A binder for this site on the CS domain-containing protein from Alveolata has to settle on a largely polar surface: strands rich in glutamine and charged residues, an acidic helical stretch, and a glycine-rich tail. Water already serves such groups well, so whatever displaces it must offer comparable partners.

Target sequence: MMGGKGGGMGGKGGGGGEDKDEVEKAAADGKYHWQQKGEEIQVRFPSETALTKKDVSVKFKRASLQVTVQGVIMLDGALKGTVEVDECTWCLAPGGTELQVMLTKQSEGDWASLMQ

Starting nanobody (VHH) sequence: QVQLQESGGGLVQPGGSLRLSCAASGYTFKRYSMNWVRQAPGEGREWVSGIGARGGFTYYADSVKGRFTIARDNVKNTLYLLMDSLKSDDTAVYYCARYPKAGGLDDPDTYWGQGTQVTVSS

Backbone model:
Amino acid sequence: MMGGKGGGMGGKGGGGGEDKDEVEKAAADGKYHWQQKGEEIQVRFPSETALTKKDVSVKFKRASLQVTVQGVIMLDGALKGTVEVDECTWCLAPGGTELQVMLTKQSEGDWASLMQ
Amino acid sequence: QVQLQESGGGLVQPGGSLRLSCAASGYTFKRYSMNWVRQAPGEGREWVSGIGARGGFTYYADSVKGRFTIARDNVKNTLYLLMDSLKSDDTAVYYCARYPKAGGLDDPDTYWGQGTQVTVSS
């Protein structure tokens, strides 16, 4: 997955052929970008400062997500659908340049938006 | 007990190819993302590639993009790394790893395999 020191969104592994891929979308408030591919969702939070694990709080629930970065609530509310909480995770890109949150949907099917 | 066992390493000339495998057991493989990490002699560990639990997202370090392909087979519980266009800089021990929910390379809850040696030299 996202290695905390060397990974990131935008990998170009194989062109997987699955037609459920969607273009990455930006949040209306500009605080995050999100993309879905198959049963998985990536949410990116770019940072102008180098983040460490102490700067980040991510709370996964079946139908909601809360993300706080350096004391600022970046996301907090109901998700469009439901997720497998035990498969959800997060990491920091190399140099702490962004927070990456990975969600696994409980059901197939594209979400029209990340949040309700 | 989580067990990860790598194989497929060896000696190869520059420009050559190798396919690494990692057999996973002791957990529900398809519910976890997986990673490849390498360590060259005298260096720290370097994350190489990652793949989501269901294979929807794949990720690569800039140094290997376009040359390496990560894949997984959730029926056989096996993680793969196809390495093409190998360079001397790719010489390292390659480990598969299962990171914890909120961690990475340095997290003590990361599960590691024993590693497989890849040597690229003429």

All structures and effects on binding described here are computed predictions, with no laboratory measurement behind them. Numbering runs sequentially along each chain, without an antibody scheme.

At the start, the binder's CDR2 lies along target residues Q35 to Q42, its CDR1 reaches target E87, and its CDR3 meets target K53, T89 and W90. Each mutant is made from the best design so far and compared with it, and its mutations are carried forward only if it ranks higher.

## Mutant 1: K30->R

Binder K30, in CDR1, has no lasting contact with the target. The binder with K30->R is predicted to outbind the starting design, and the mutation is kept. R30 forms a salt bridge with target E87, and the binder shifts so that its Y99 meets target M2. Arginine's longer reach and broad charged tip probably give it better access to the acidic helix.

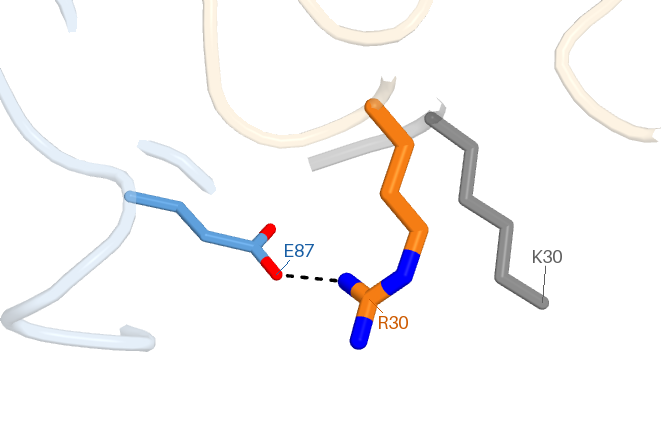
K30->R beside target E87, with the old side chain in gray, the new one in orange and target residues in blue. These views use one predicted model apiece and draw its polar contacts as dashes; the text counts only contacts that most of the models share.

## Mutant 2: F57->H and G103->T

Binder F57, in CDR2, rests against target Q35, Q36, K37, E40, I41, Q42 and M102, and its backbone hydrogen-bonds to E40. Binder G103, in CDR3, grazes target K53, W90 and C91. The double change seems to hurt predicted binding badly. No reliable bound arrangement emerges, so there are no new contacts to read. A smaller, more polar ring may fill the space poorly, but either mutation could be responsible.

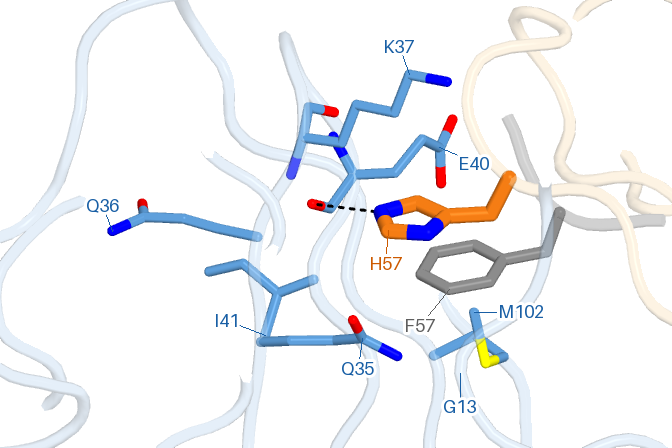
F57->H among target Q35, Q36, K37, E40, I41 and M102.

## Mutant 3: F57->T

Here binder F57, with its broad contact across the target strands, is replaced alone. The model estimates that F57->T greatly diminishes binding, and it cannot place the binder with confidence. A short, branched threonine presumably cannot cover the surface that a phenyl ring does. Even polar residues such as glutamine and lysine have hydrocarbon stems on which a ring can lie.

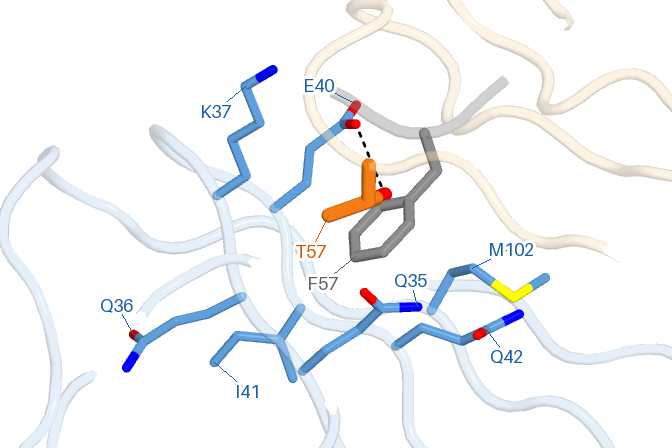
F57->T with target Q35 to K37, E40 to Q42 and M102.

## Mutant 4: R30->K and F57->Y

Binder R30, which pairs with target E87, returns to lysine, while the F57 ring on the target strands gains a hydroxyl. For this variant, the interface is predicted to bind far worse. Its geometry is too uncertain to interpret. Undoing the first mutation plausibly contributes, though this mutant alone cannot divide the blame.

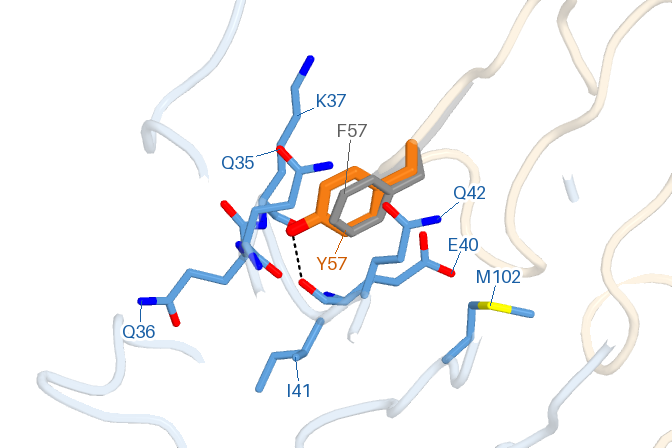
F57->Y in the double mutant, with target Q35 to K37, E40 to Q42 and M102.

## Mutant 5: F57->Y

The same hydroxyl is added to binder F57 on the target strands, now with R30 in place. F57->Y appears to impair modelled binding, again leaving no trustworthy structure. The loss is smaller than in the previous mutant, which agrees with a benefit from R30. Tyrosine keeps the ring, so the likely trouble is a hydroxyl that lacks either room or a partner.

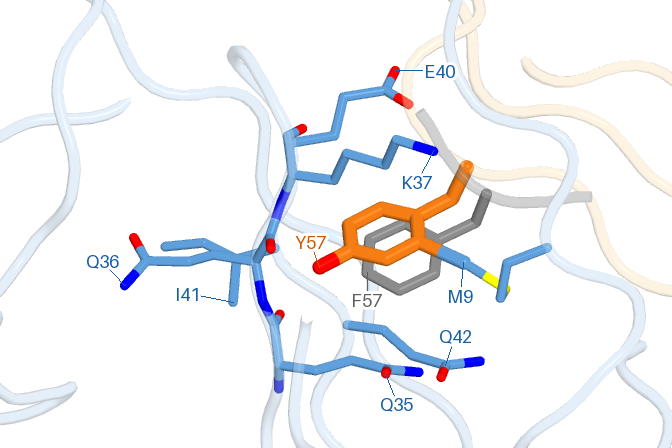
F57->Y alone, with target M9, Q35 to K37 and E40 to Q42.

## Mutant 6: F57->W

Tryptophan puts a larger ring system where binder F57 meets the target strands. The prediction is of a much poorer binder than the best design so far, with no dependable placement on the target. Histidine, threonine, tyrosine and tryptophan all alter the shape and add a polar group, which suggests that this spot suits the size and nonpolar character of phenylalanine.

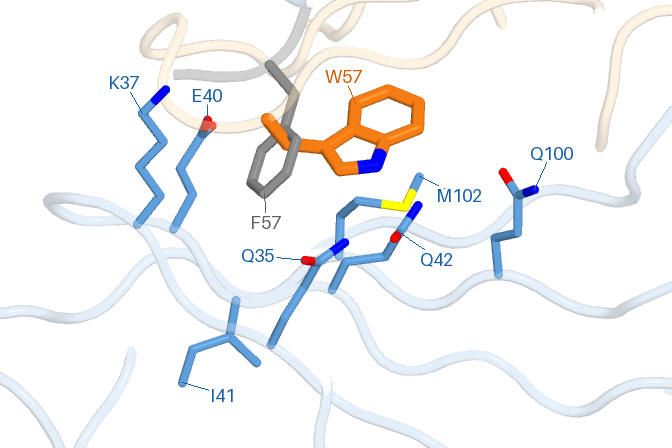
F57->W with target Q35, K37, E40 to Q42, Q100 and M102.

## Mutant 7: R31->K

Binder R31, in CDR1, leans on target E87. The binder with R31->K is expected to roughly match the best design so far, so arginine stays. In a shifted pose, K31 still touches E87 and forms a salt bridge with target D86. An exposed ion pair may add little, because both partners must give up some water to form it.

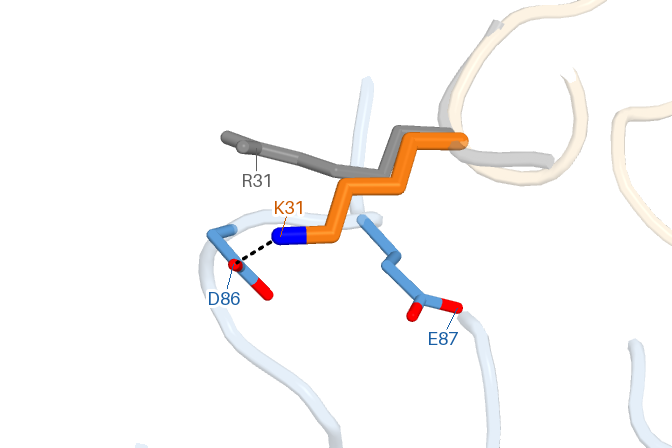
R31->K next to target D86 and E87.

## Mutant 8: G55->N

Binder G55, in CDR2, only brushes target E40. The G55->N change seems to do severe harm to predicted binding. No credible pose results, and so slight an original contact does not explain the loss. Glycine allows tight turns and close approaches, and this loop may depend on one or both.

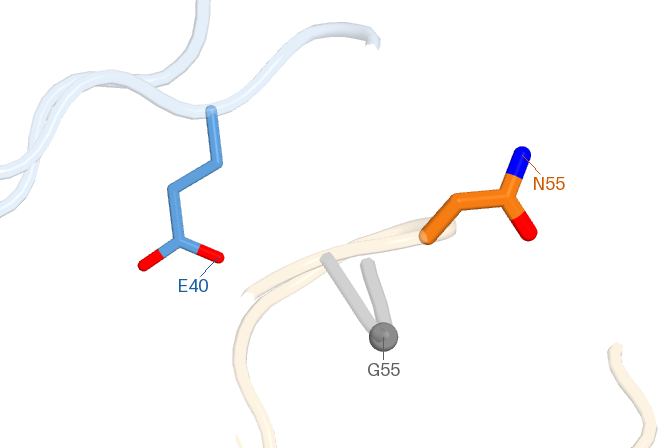
G55->N near target E40.

## Mutant 9: R31->Y and G56->L

Binder R31 lies against target E87, and the backbone of binder G56, in CDR2, hydrogen-bonds to target E40. The model estimates that the pair leaves binding about unchanged, and neither is kept. The pose moves, with Y31 still on E87, while L56 retains the backbone bond and adds contact with target K37, G38 and E40. Position 56 apparently has room for a side chain, although opposing effects of the two mutations could be cancelling.

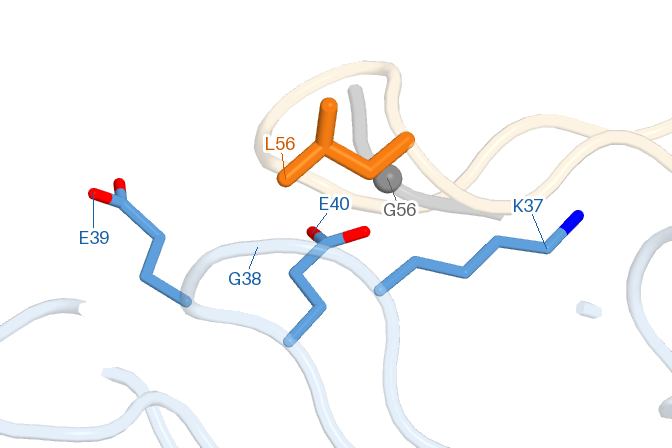
G56->L alongside target K37, G38, E39 and E40.

## Mutant 10: Y59->Q

Binder Y59, in CDR2, touches M2, G8, M9 and G10 in the target's tail and hydrogen-bonds to target Q42. For the Y59->Q variant, the computed interface binds much as before, and tyrosine is retained. Q59 keeps only the M2 contact. As the binder shifts, its K101 meets target T89 and its R30 loses the bridge to target E87. The tail is probably flexible, which could make contacts with it cheap to lose.

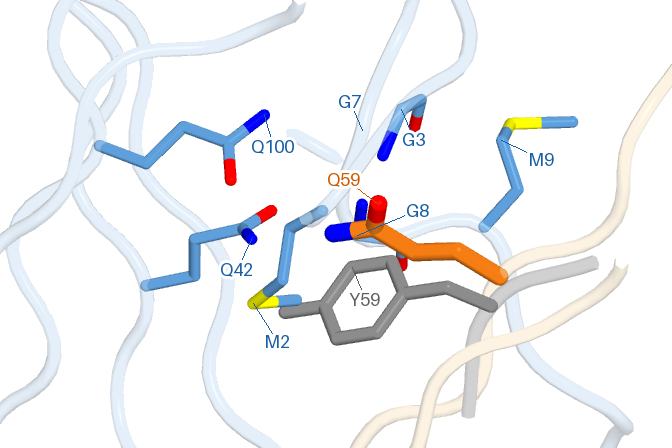
Y59->Q with target Q42, Q100 and tail residues including M2, G8 and M9.

## Mutant 11: G52->S

Binder G52, in CDR2, makes only glancing contact with target E40. G52->S appears to improve predicted binding and is carried forward. The serine hydrogen-bonds to E40. In the adjusted pose, binder K101 meets target T89, while binder F57 loses its backbone bond to E40 and binder Y99 leaves target M2. A small hydroxyl donor likely suits the glutamate without crowding the loop.

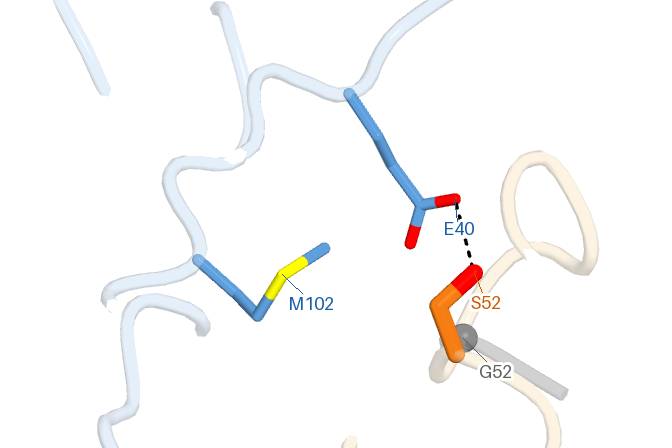
G52->S with target E40 and M102.

## Mutant 12: R54->W and Y59->Q

Binder R54, in CDR2, forms salt bridges with target E39 and E87, lies against E40 and T104, and bonds to E40 through its backbone. Binder Y59 now touches and hydrogen-bonds to target Q42. By prediction, this is likely a poorer binder than the best design so far.

The pose shifts, and W54 keeps the E40 and T104 contacts but offers only a hydrogen bond to E87 in place of the salt bridges. Q59 scarcely reaches target Q100. Lost charge at position 54 is the likelier cause, since Y59->Q alone is about neutral, although that comparison predates S52.

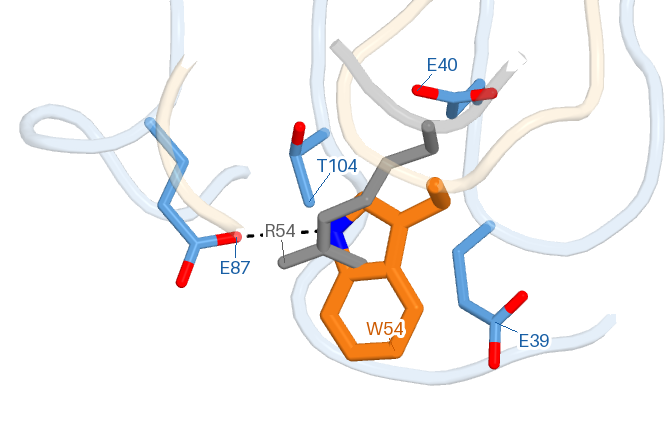
R54->W among target E39, E40, E87 and T104.

## Mutant 13: A53->P and A102->G

The backbone of binder A53, in CDR2, hydrogen-bonds to target E40. Binder A102, in CDR3, makes a backbone bond to target K53 and rests on W90. The binder with both mutations is predicted to outbind the best design so far, and it takes over.

Proline has no amide hydrogen to donate, and P53 merely skims target E40, E87, T89 and M102. G102 pairs backbone to backbone with W90. With the shift in pose, binder S52 reaches target M102 and binder K101 bonds to the backbone of target C88. Glycine may let CDR3 approach the strand, or proline may stiffen CDR2; their effects cannot be separated here.

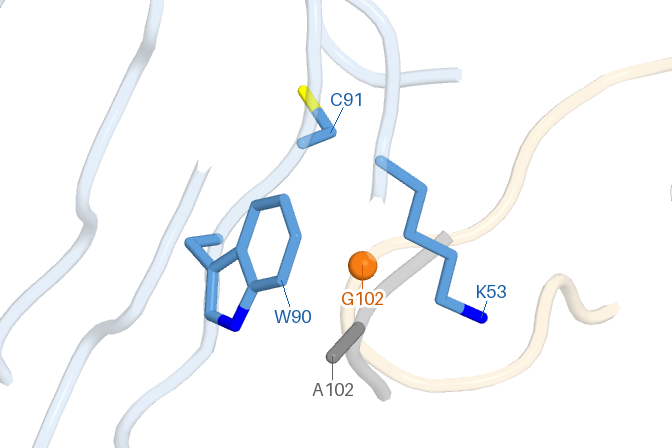
A102->G near target K53, W90 and C91.

## Mutant 14: Y99->F

Binder Y99, in CDR3, touches target M1. Removing its hydroxyl seems to help modelled binding, and F99 is kept. F99 itself has no persistent target contact. The binder resettles, its K101 trading the backbone of target D86 for that of V85 and its S52 leaving target M102. These contacts do not explain the gain, which may come indirectly from how CDR3 sits.

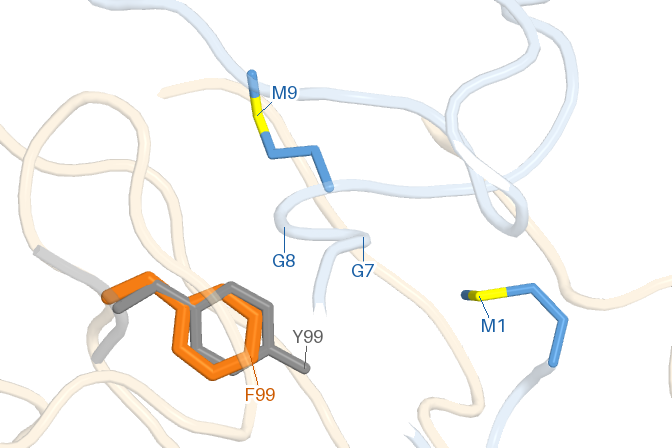
Y99->F with target M1, G7, G8 and M9.

## Mutant 15: D107->Q

Binder D107, in CDR3, forms a salt bridge with target K53. The model estimates that D107->Q diminishes binding. In the altered pose, Q107 still hydrogen-bonds to K53, but it carries no charge. The lysine therefore seems to prefer a negative partner to a merely polar one.

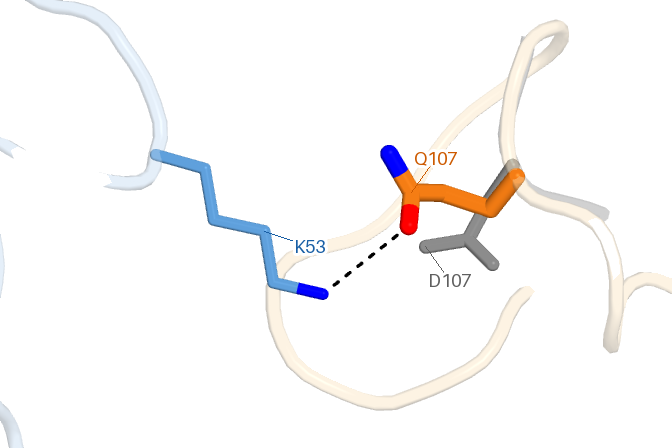
D107->Q beside target K53.

## Mutant 16: G55->E

Binder G55, in faint contact with target E40, becomes a glutamate. For this variant, the interface is computed to bind far worse. E55 finds no stable partner, and the displaced binder loses the hold that its S52 and R54 have on E40, although its K101 regains the backbone of target D86. Charge repulsion may contribute, but neutral asparagine also fares badly, so a need for glycine's small size or backbone freedom better fits both results.

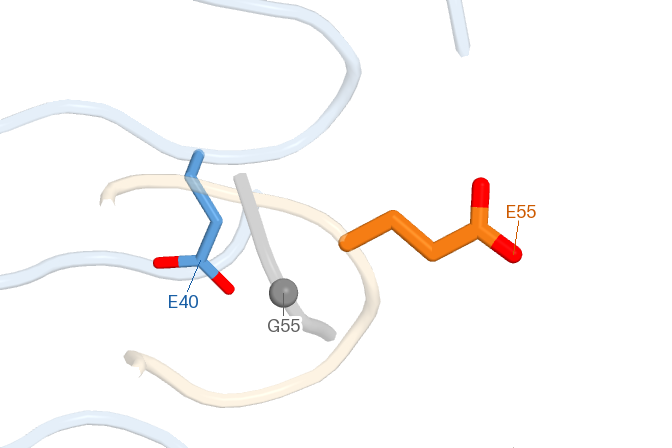
G55->E near target E40.

## Mutant 17: R31->W, G50->K and F99->W

Binder R31 now forms salt bridges with target D86 and E87, while binder G50, in CDR2, and F99 make no sustained target contact. Together, the mutations are predicted to impair binding. W31 lies on D86 and E87 without pairing their charges, K50 hydrogen-bonds to target Q100, and W99 still has no regular partner.

Among other rearrangements, binder R30 bridges to E87 and framework W47 leaves target P94. Lost charge at position 31 or added bulk at 50 and 99 could each account for the result.

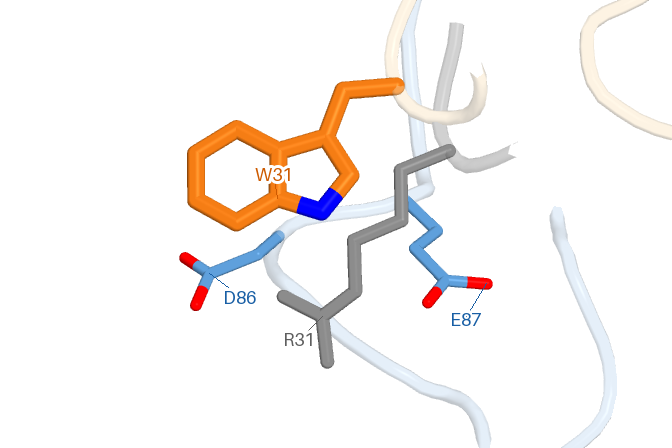
R31->W next to target D86 and E87.

## Mutant 18: S52->T, P53->A and G56->S

All three binder residues sit by target E40: S52 hydrogen-bonds to it, P53 grazes it and E87, and G56 bonds to it through the backbone. The prediction makes this likely a better binder than the best design so far, and all three mutations are kept.

In the new pose, T52 holds E40 and touches target M102, and A53 restores a backbone bond to E40. S56 keeps its backbone bond, nestles against target K37 and E40, and hydrogen-bonds to E40 and the K37 backbone. Binder K101 also regains the backbone of target D86. A fuller set of donors around E40 plausibly explains the gain, though no single mutation can claim it.

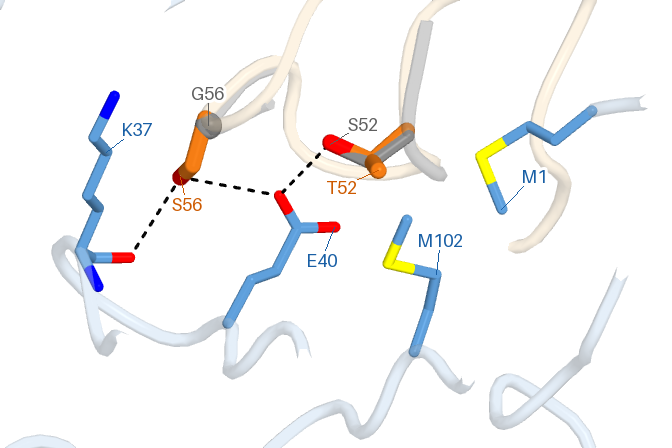
G56->S and S52->T with target M1, K37, E40 and M102.

## What the target wants

The best design overall is mutant 18, predicted to bind far better than the start. It differs from the start by K30->R, G52->T, G56->S, Y99->F and A102->G.

Final sequence: QVQLQESGGGLVQPGGSLRLSCAASGYTFRRYSMNWVRQAPGEGREWVSGITARGSFTYYADSVKGRFTIARDNVKNTLYLLMDSLKSDDTAVYYCARFPKGGGLDDPDTYWGQGTQVTVSS

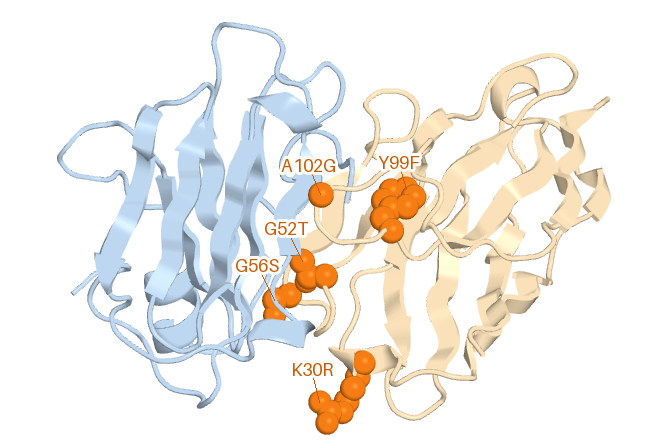
The whole final complex, with the target in pale blue, the binder in pale orange and side chains that differ from the start as orange spheres.

The predictions favor an interface centered on the binder's CDR2, with phenylalanine at 57 lying across the target strands and glycine at 55. Around target E40 they favor small hydrogen-bond donors: serine or threonine at binder position 52, joined in the best design by S56 and the backbones of A53 and R54.

They also favor matched charges, with binder R54 facing target E39 and E87, and binder D107 facing target K53. Arginine or lysine serves at binder position 31, beside target D86 and E87, though tyrosine is tolerated in one combination. Arginine ranks above lysine at 30, even though its salt bridge is absent from the final model. In CDR3, the favored design has phenylalanine at 99 and uses K101 and G102 to bond to the target's backbone. Binder position 59, which faces the tail and target Q42, accepts glutamine as well as tyrosine.

Above all, the predictions argue against replacing binder F57, even with another aromatic residue, or giving G55 a side chain. They also disfavor removing the charge of D107, and probably that of R54.